The target is a ChrR-like cupin domain-containing protein from Pseudomonadota.

Target sequence: MSAAYRGAPLDALIAGGPWHALREGVEIQYLHRALDEPVAALLRYQPGARVPAHRHAGVEIVHVLQGSQRDAAGTYAAGSIKINLPGTAHDLVSDTGCVVLIVWEKPVEFL

Starting nanobody, numbered sequentially along the chain: QVQLVESGGGLVQPGGSLRLSCVDSRSIFETIAKNWYRQAPGKERELVAALFDSGSTKYADSVKGRFTISRDNAKNTVYLQMRDLKPEDTAVYYCNLFYDGLIWFSPWGQGTQVTVSS

Structure prediction before any mutation:
């Protein structure tokens, strides 16, 4: 199947899936992935889900679509856009649960 | 890339049991999440069970109490023990794995067919 463009309302993407269990409390739905290319995805966090400390090897762009997440620098509610530059590190938690659009230039490095 | 081979499917009577296996063809098996999925004819592939490196698990509501996911790291194998099988469990079953520090997962394997006679 050849697809030149993919677009859909957010609620349709969330309902349709597929969702993969990536980490405890965190699911991923890929929007774009290919070998040696940036990855675009939706992440869905359950209330209280955490991502352990990690370093960003490339640019990471996060758009919070629903709910919120926080790290040491602050709390980011729906509508927020975060850009994590290479070499930066943090851990994070979503107290309420959230859905984010995320783009990774490169995979993160844990610890 | 990781190559995954699912096996252990077959034809079974309602109320019966099967244990599915997922073998990683590589010598090193490193994952943060191990997932089982199924796809029934005419339906989308759905997550059935997940096992995390913490030992905690997650199950689809339709299989809770009947299915158990487990692993044997020495054999590079993930299992799905299915009990009290029902006709609605009929599907091709697939596994997939996630690695810490990587956002990729393996290409889908061929899957293993489970058929519960009506």
């Amino acid at each position: 199947m050849s697809a030149a463009y993919r677009g859909a309302p957010l609620d349709a993407l969330i309902a349709g899936g597929p969702w993969h269990a990536l980490r405890e409390g965190v699911e991923i739905q890929y929007l774009h992935r290919a070998l040696d290319e940036p990855v675009a995805a939706l992440l869905r966090y359950q209330p209280g889900a955490r991502v352990p400390a990690h370093r960003h090897a490339g640019v990471e762009i996060v758009h919070v679509l629903q709910g919120s997440q926080r790290d040491a620098a602050g709390t980011y509610a729906a509508g927020s856009i975060k850009i994590n530059l290479p070499g930066t590190a943090h851990d994070l938690v979503s107290d309420t649960g959230c859905v984010v659009l995320i783009v990774w230039e490169k995979p993160v490095e844990f610890l | 890339q990781v190559q995954l081979v699912e096996s252990g499917g077959g034809l079974v009577q309602p109320g019966g049991s099967l244990r599915l296996s997922c073998v990683d063809s590589r010598s090193i098996f490193e994952t943060i999440a191990k997932n089982w999925y199924r796809q029934a004819p005419g339906k989308e592939r759905e997550l059935v069970a997940a096992l995390f490196d913490s030992g905690s698990t997650k199950y689809a509501d339709s299989v809770k109490g009947r299915f158990t996911i487990s692993r044997d790291n020495a054999k590079n194998t993930v299992y799905l023990q299915m009990r009290d099988l029902k006709p609605e469990d009929t599907a091709v079953y697939y596994c997939n794995l996630f690695y810490d520090g990587l956002i990729w997962f393996s290409p889908w394997g061929q899957g293993t067919q489970v058929t519960v006679s009506s």

Nothing here was measured: every structure and every effect on binding is a model's prediction.

Trial 1. True or false: the F98→L, L102→I variant binds less tightly than the starting design, our template.

Prediction: True. The binder's F98, in CDR3, lies against target H20, L22, I28 and Y30, while its L102 only grazes target P107. The variant has no reliable pose. Leucine may cover that patch less well than a flat ring, but the two mutations cannot be separated.

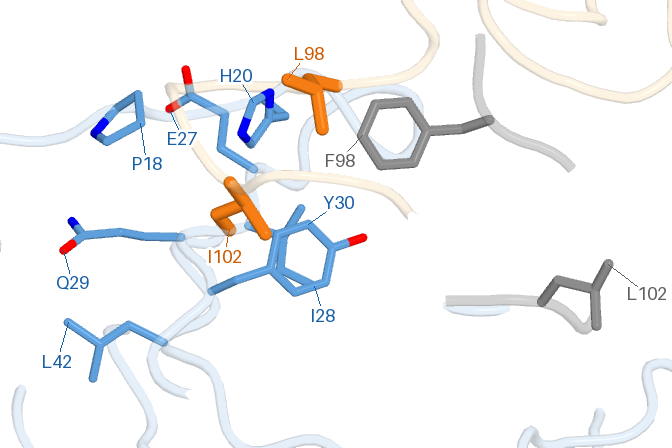
F98→L and L102→I overlaid on the template's pose near target H20, I28 and Y30, with old side chains gray, new ones orange and target residues blue. Only one of the repeated predictions is pictured each time, with dashes for its possible hydrogen bonds; the text follows the consensus of the predictions, so the two can differ.

Trial 2. Do N35→Y and S56→R improve binding?

Prediction: No, they weaken it. The binder's N35, in CDR1, hydrogen-bonds to the backbone of target A21, and S56, in CDR2, to target E24. Arginine might seem a natural partner for glutamate, but both replacements are bulky, and no convincing complex emerges.

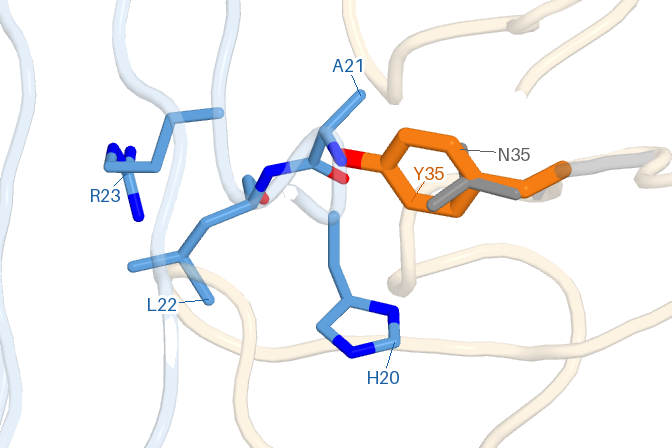
N35→Y overlaid on the template's pose near target H20, A21 and L22.

Trial 3. Would A33→G with D100→L make the binder better?

Prediction: Probably not; it looks worse. The binder's A33, in CDR1, brushes target A21 and L22, and D100, in CDR3, rests on target F110. The variant's placement is uncertain. Glycine may loosen the loop, and leucine gives up a charge.

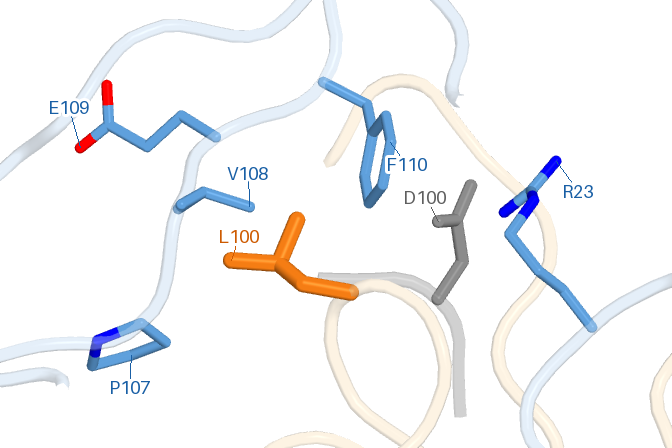
D100→L near target R23, V108 and F110.

Trial 4. True or false: S54→E with G101→N weakens binding.

Prediction: True. The binder's S54, in CDR2, hydrogen-bonds to target E24, and G101, in CDR3, skims target P107, V108 and F110. No pose can be trusted afterward. Glutamate could repel E24, or the loop may lack room for asparagine.

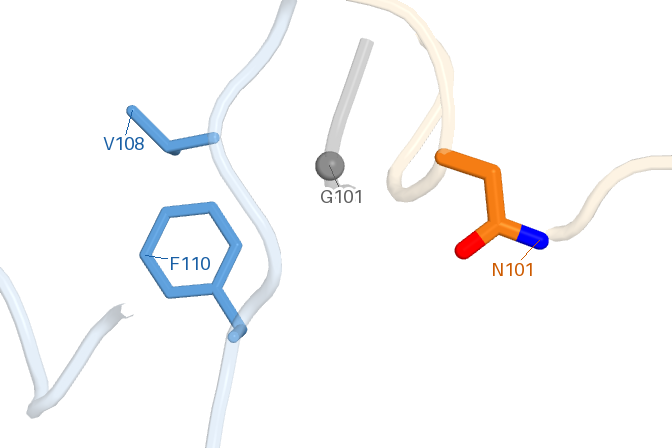
G101→N overlaid on the template's pose beside target V108 and F110.

Trial 5. Do A50→G and F98→K tighten binding?

Prediction: No, they loosen it. The binder's A50, in CDR2, has only a glancing contact with target A21. Lysine at 98 brings a charge to a largely nonpolar patch, which may help explain why the variant finds no dependable pose.

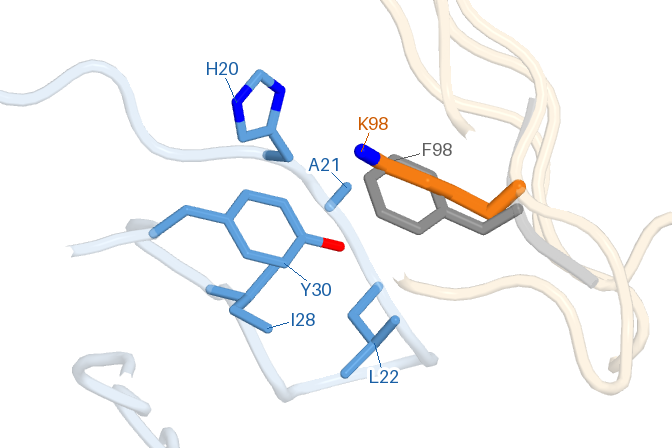
F98→K overlaid on the template's pose near target H20, L22, I28 and Y30.

Trial 6. Would I32→E with W104→D be an improvement?

Prediction: Probably not; it looks worse. The binder's I32, in CDR1, leans on target L22, and its W104, in CDR3, on target V39. Both hydrophobic side chains become acids, and the pose becomes unreliable. Either mutation could be responsible.

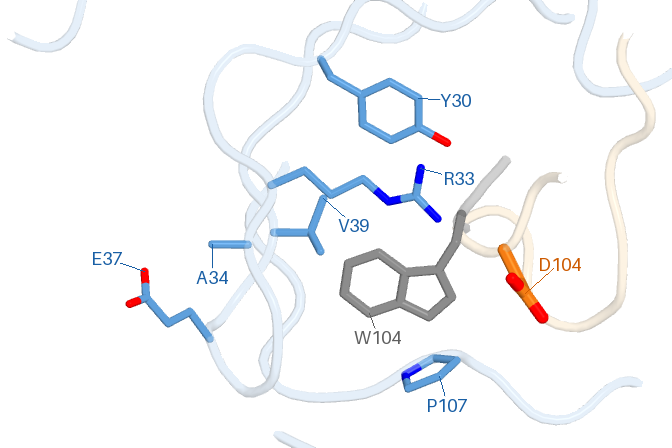
Binder W104→D near target R33, V39 and P107.

Trial 7. True or false: the F98→L, I103→L variant binds less tightly than the template.

Prediction: True. The binder's I103, in CDR3, sits against target Y30 and W104, so both mutated residues share Y30. Leucine keeps them nonpolar, yet no clear pose results, suggesting that shape matters too.

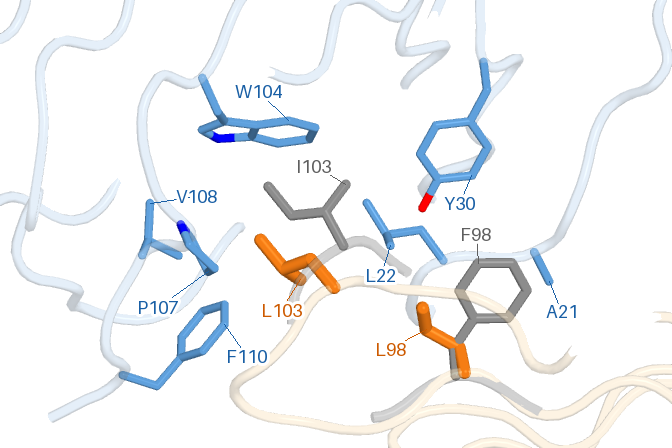
I103→L and F98→L near target L22, Y30 and W104.

Trial 8. Do S54→N and W104→V improve binding?

Prediction: No, they make it worse. Asparagine could still donate a hydrogen bond to target E24, but it is longer than serine. Valine offers target V39 much less surface than tryptophan. With the pose uncertain, neither explanation can be checked.

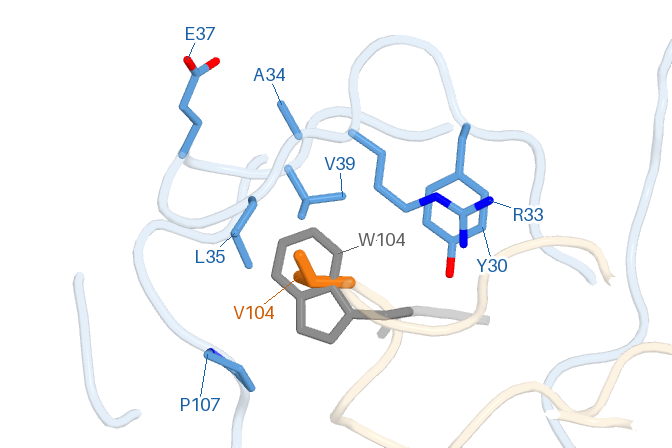
Binder W104→V near target R33, L35 and V39.

Trial 9. Would K58→H with F98→Y make the binder better?

Prediction: Probably not; it looks worse. The binder's K58, in CDR2, forms a salt bridge with target E27, which a mostly neutral histidine would struggle to keep. Tyrosine adds a hydroxyl to the ring at 98. The variant has no credible placement.

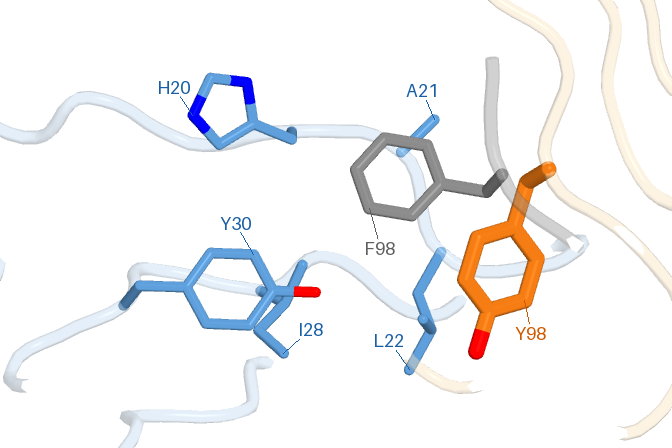
F98→Y near target H20, L22, I28 and Y30.

Trial 10. True or false: S56→G with L102→N weakens binding.

Prediction: False; it binds more tightly. Glycine loses the serine's hydrogen bond to target E24 and barely reaches it. Asparagine trades a faint touch on target P107 for no steady contact, while the binder's F98 gains target A21 and loses Y30. These contacts do not explain the gain, though a polar residue may suit an exposed position 102. Both mutations enter the template.

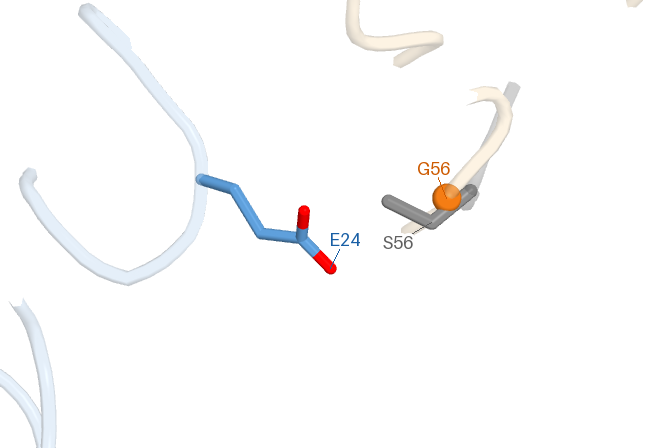
S56→G beside target E24.

Trial 11. Do S54→T and F98→Y improve binding?

Prediction: No, they make it far worse. In this template, the binder's F98 lies against target H20, A21 and L22, and S54 still bonds to target E24. The mutations add only a methyl and a hydroxyl, yet the pose is no longer dependable.

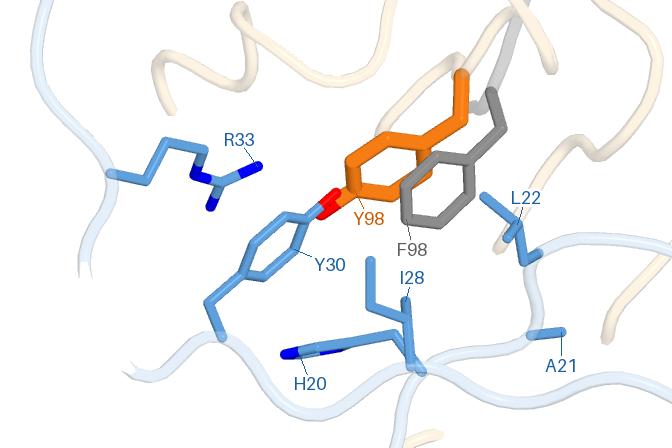
F98→Y near target H20, A21 and L22.

Trial 12. Would A33→S with F98→Y make a better binder?

Prediction: Probably not; it looks far worse. The binder's A33 lightly touches target A21 and L22, so both mutations bring hydroxyls toward the same strand. Again no reliable pose appears. Tyrosine is the shared suspect, though it is not isolated.

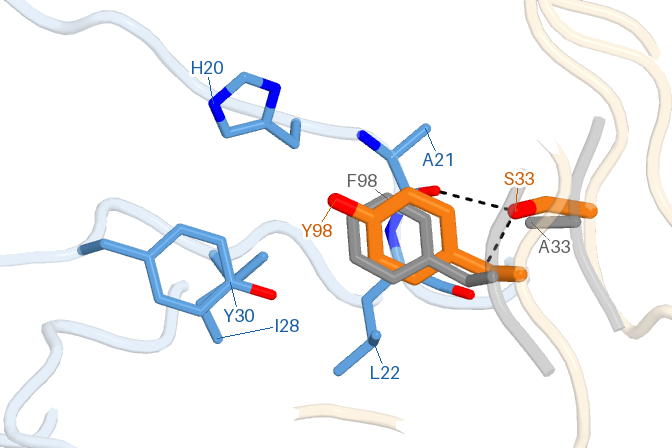
F98→Y and A33→S near target H20, A21 and L22.

Trial 13. True or false: the I32→P, S54→T variant binds less tightly than the template.

Prediction: False; binding is roughly equal. The binder's I32 now rests on target R23, and proline does likewise. Threonine preserves the hydrogen bond to target E24 and also packs against it. This tolerance points toward tyrosine as the trouble in trial 11. The template stays.

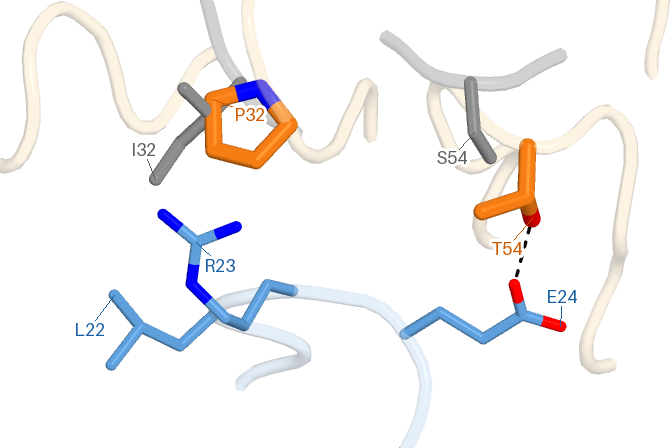
I32→P and S54→T beside target R23 and E24.

Trial 14. Do I32→P and F98→Y strengthen binding?

Prediction: No, they weaken it. Without a trustworthy pose, neither the contact with target R23 nor the ring's packing on target H20, A21 and L22 can be confirmed. Proline has just been tolerated, so tyrosine is the likelier cause.

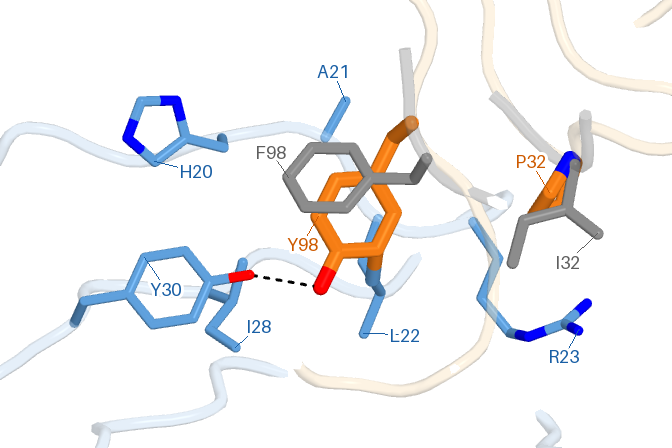
F98→Y and I32→P near target H20, L22 and R23.

Trial 15. Would I32→P with A33→S make the binder better?

Prediction: Probably not; it looks unchanged. Proline stays on target R23, and serine turns a light touch into hydrogen bonds with the backbone of target A21 and L22. The binder's F98 trades target A21 for Y30, and its N102 reaches target L22 and F110. However, the binder's N35 loses its bond to target A21, and its W104 leaves target V39. Gains and losses may cancel, and the template stays.

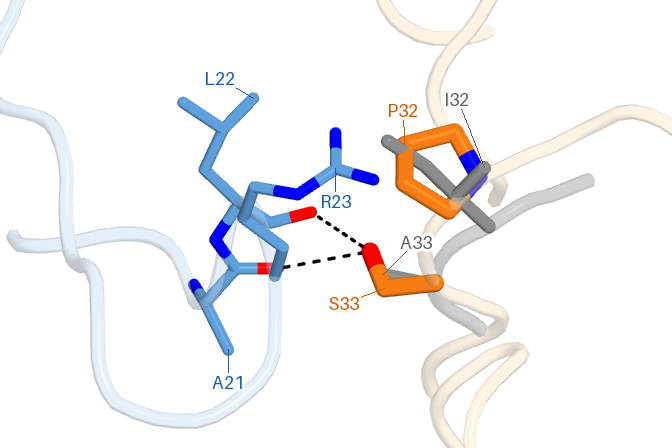
A33→S and I32→P along target A21, L22 and R23.

Trial 16. True or false: W104→D with F105→E weakens binding.

Prediction: False; it binds far more tightly. In the template's CDR3, W104 covers target V39 and P107, and F105 covers target H20, Y30 and R33. Afterward the pose shifts: aspartate just brushes target R33 and L35, and glutamate rests on L35.

The binder's A33 now packs on target A21 and makes a backbone-to-backbone hydrogen bond with target L22, while its F98 exchanges target A21 for Y30. The binder's I32 leaves target R23, and its N35 loses the bond to target A21.

Shedding two large rings may let the loop settle differently, and acids may suit the neighborhood of target R33, although neither forms a salt bridge. Aspartate at 104 was also in the weaker variant of trial 6, so its partner mutation or the template evidently matters. Both mutations are carried forward.

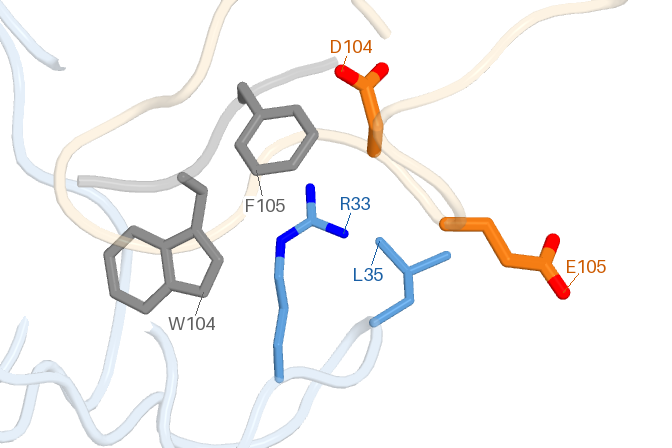
W104→D and F105→E near target R33 and L35, with the old binder overlaid on the new pose.

Trial 17. Do S54→T and F98→Y improve binding in this pose?

Prediction: No, they make it far worse. Threonine keeps the bond to target E24 and adds packing. Tyrosine retains the phenylalanine's contacts with target H20 and Y30, adds I28 and hydrogen-bonds to H20. The binder's D53 gains contacts with target R23 and E24, while its N102 loses a hydrogen bond to target R33. The contacts do not readily explain so large a drop; burying the hydroxyl may cost more than its bond repays.

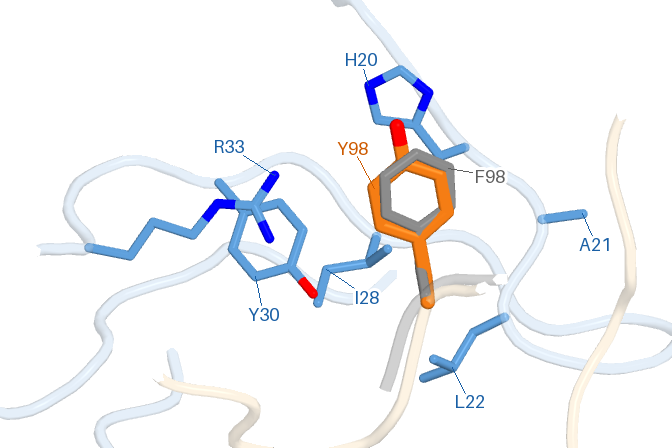
F98→Y near target H20, I28 and Y30.

The best design is the template from trial 16, carrying S56→G, L102→N, W104→D and F105→E. It is predicted to bind far better than the start, with moderate confidence in its interface.

Final sequence: QVQLVESGGGLVQPGGSLRLSCVDSRSIFETIAKNWYRQAPGKERELVAALFDSGGTKYADSVKGRFTISRDNAKNTVYLQMRDLKPEDTAVYYCNLFYDGNIDESPWGQGTQVTVSS

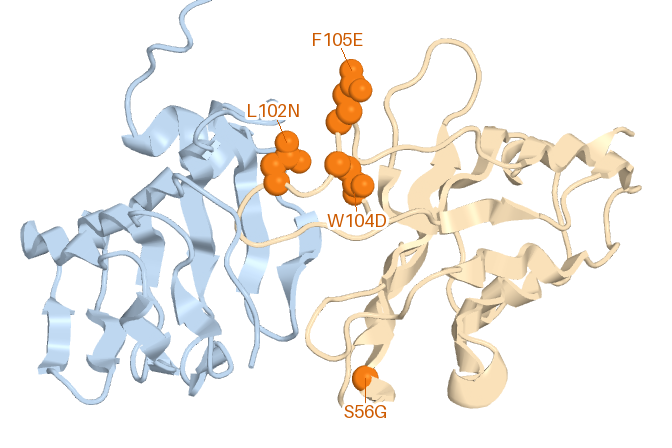
The final complex, with the target pale blue, the binder pale orange and the side chains that differ from the start as orange spheres.

So what does this target want? Along its stretch from H20 to E24, the predictions favor a binder with aromatic Y37, F52 and F98, a small residue at 33 whose backbone pairs with target L22, and a small hydroxyl side chain at 54 for target E24.

In the modelled CDR3, the aromatic Y99 covers target P107, V108 and F110, and the acidic D100 forms a salt bridge with target R23. The backbones of Y99 and G101 bond to target Y30, and the polar N102 bonds to target R33. Near target R33 and L35, the predictions favor the acidic pair at binder positions 104 and 105 over the aromatic one, together with the shifted pose.

They argue most consistently against replacing the binder's F98: every variant with leucine, lysine or tyrosine there fares worse, though each carries a second mutation. Bulky residues at 35 and 56, an acid at 54 and leucine at 100 also deserve caution, on the weaker evidence of one paired trial each.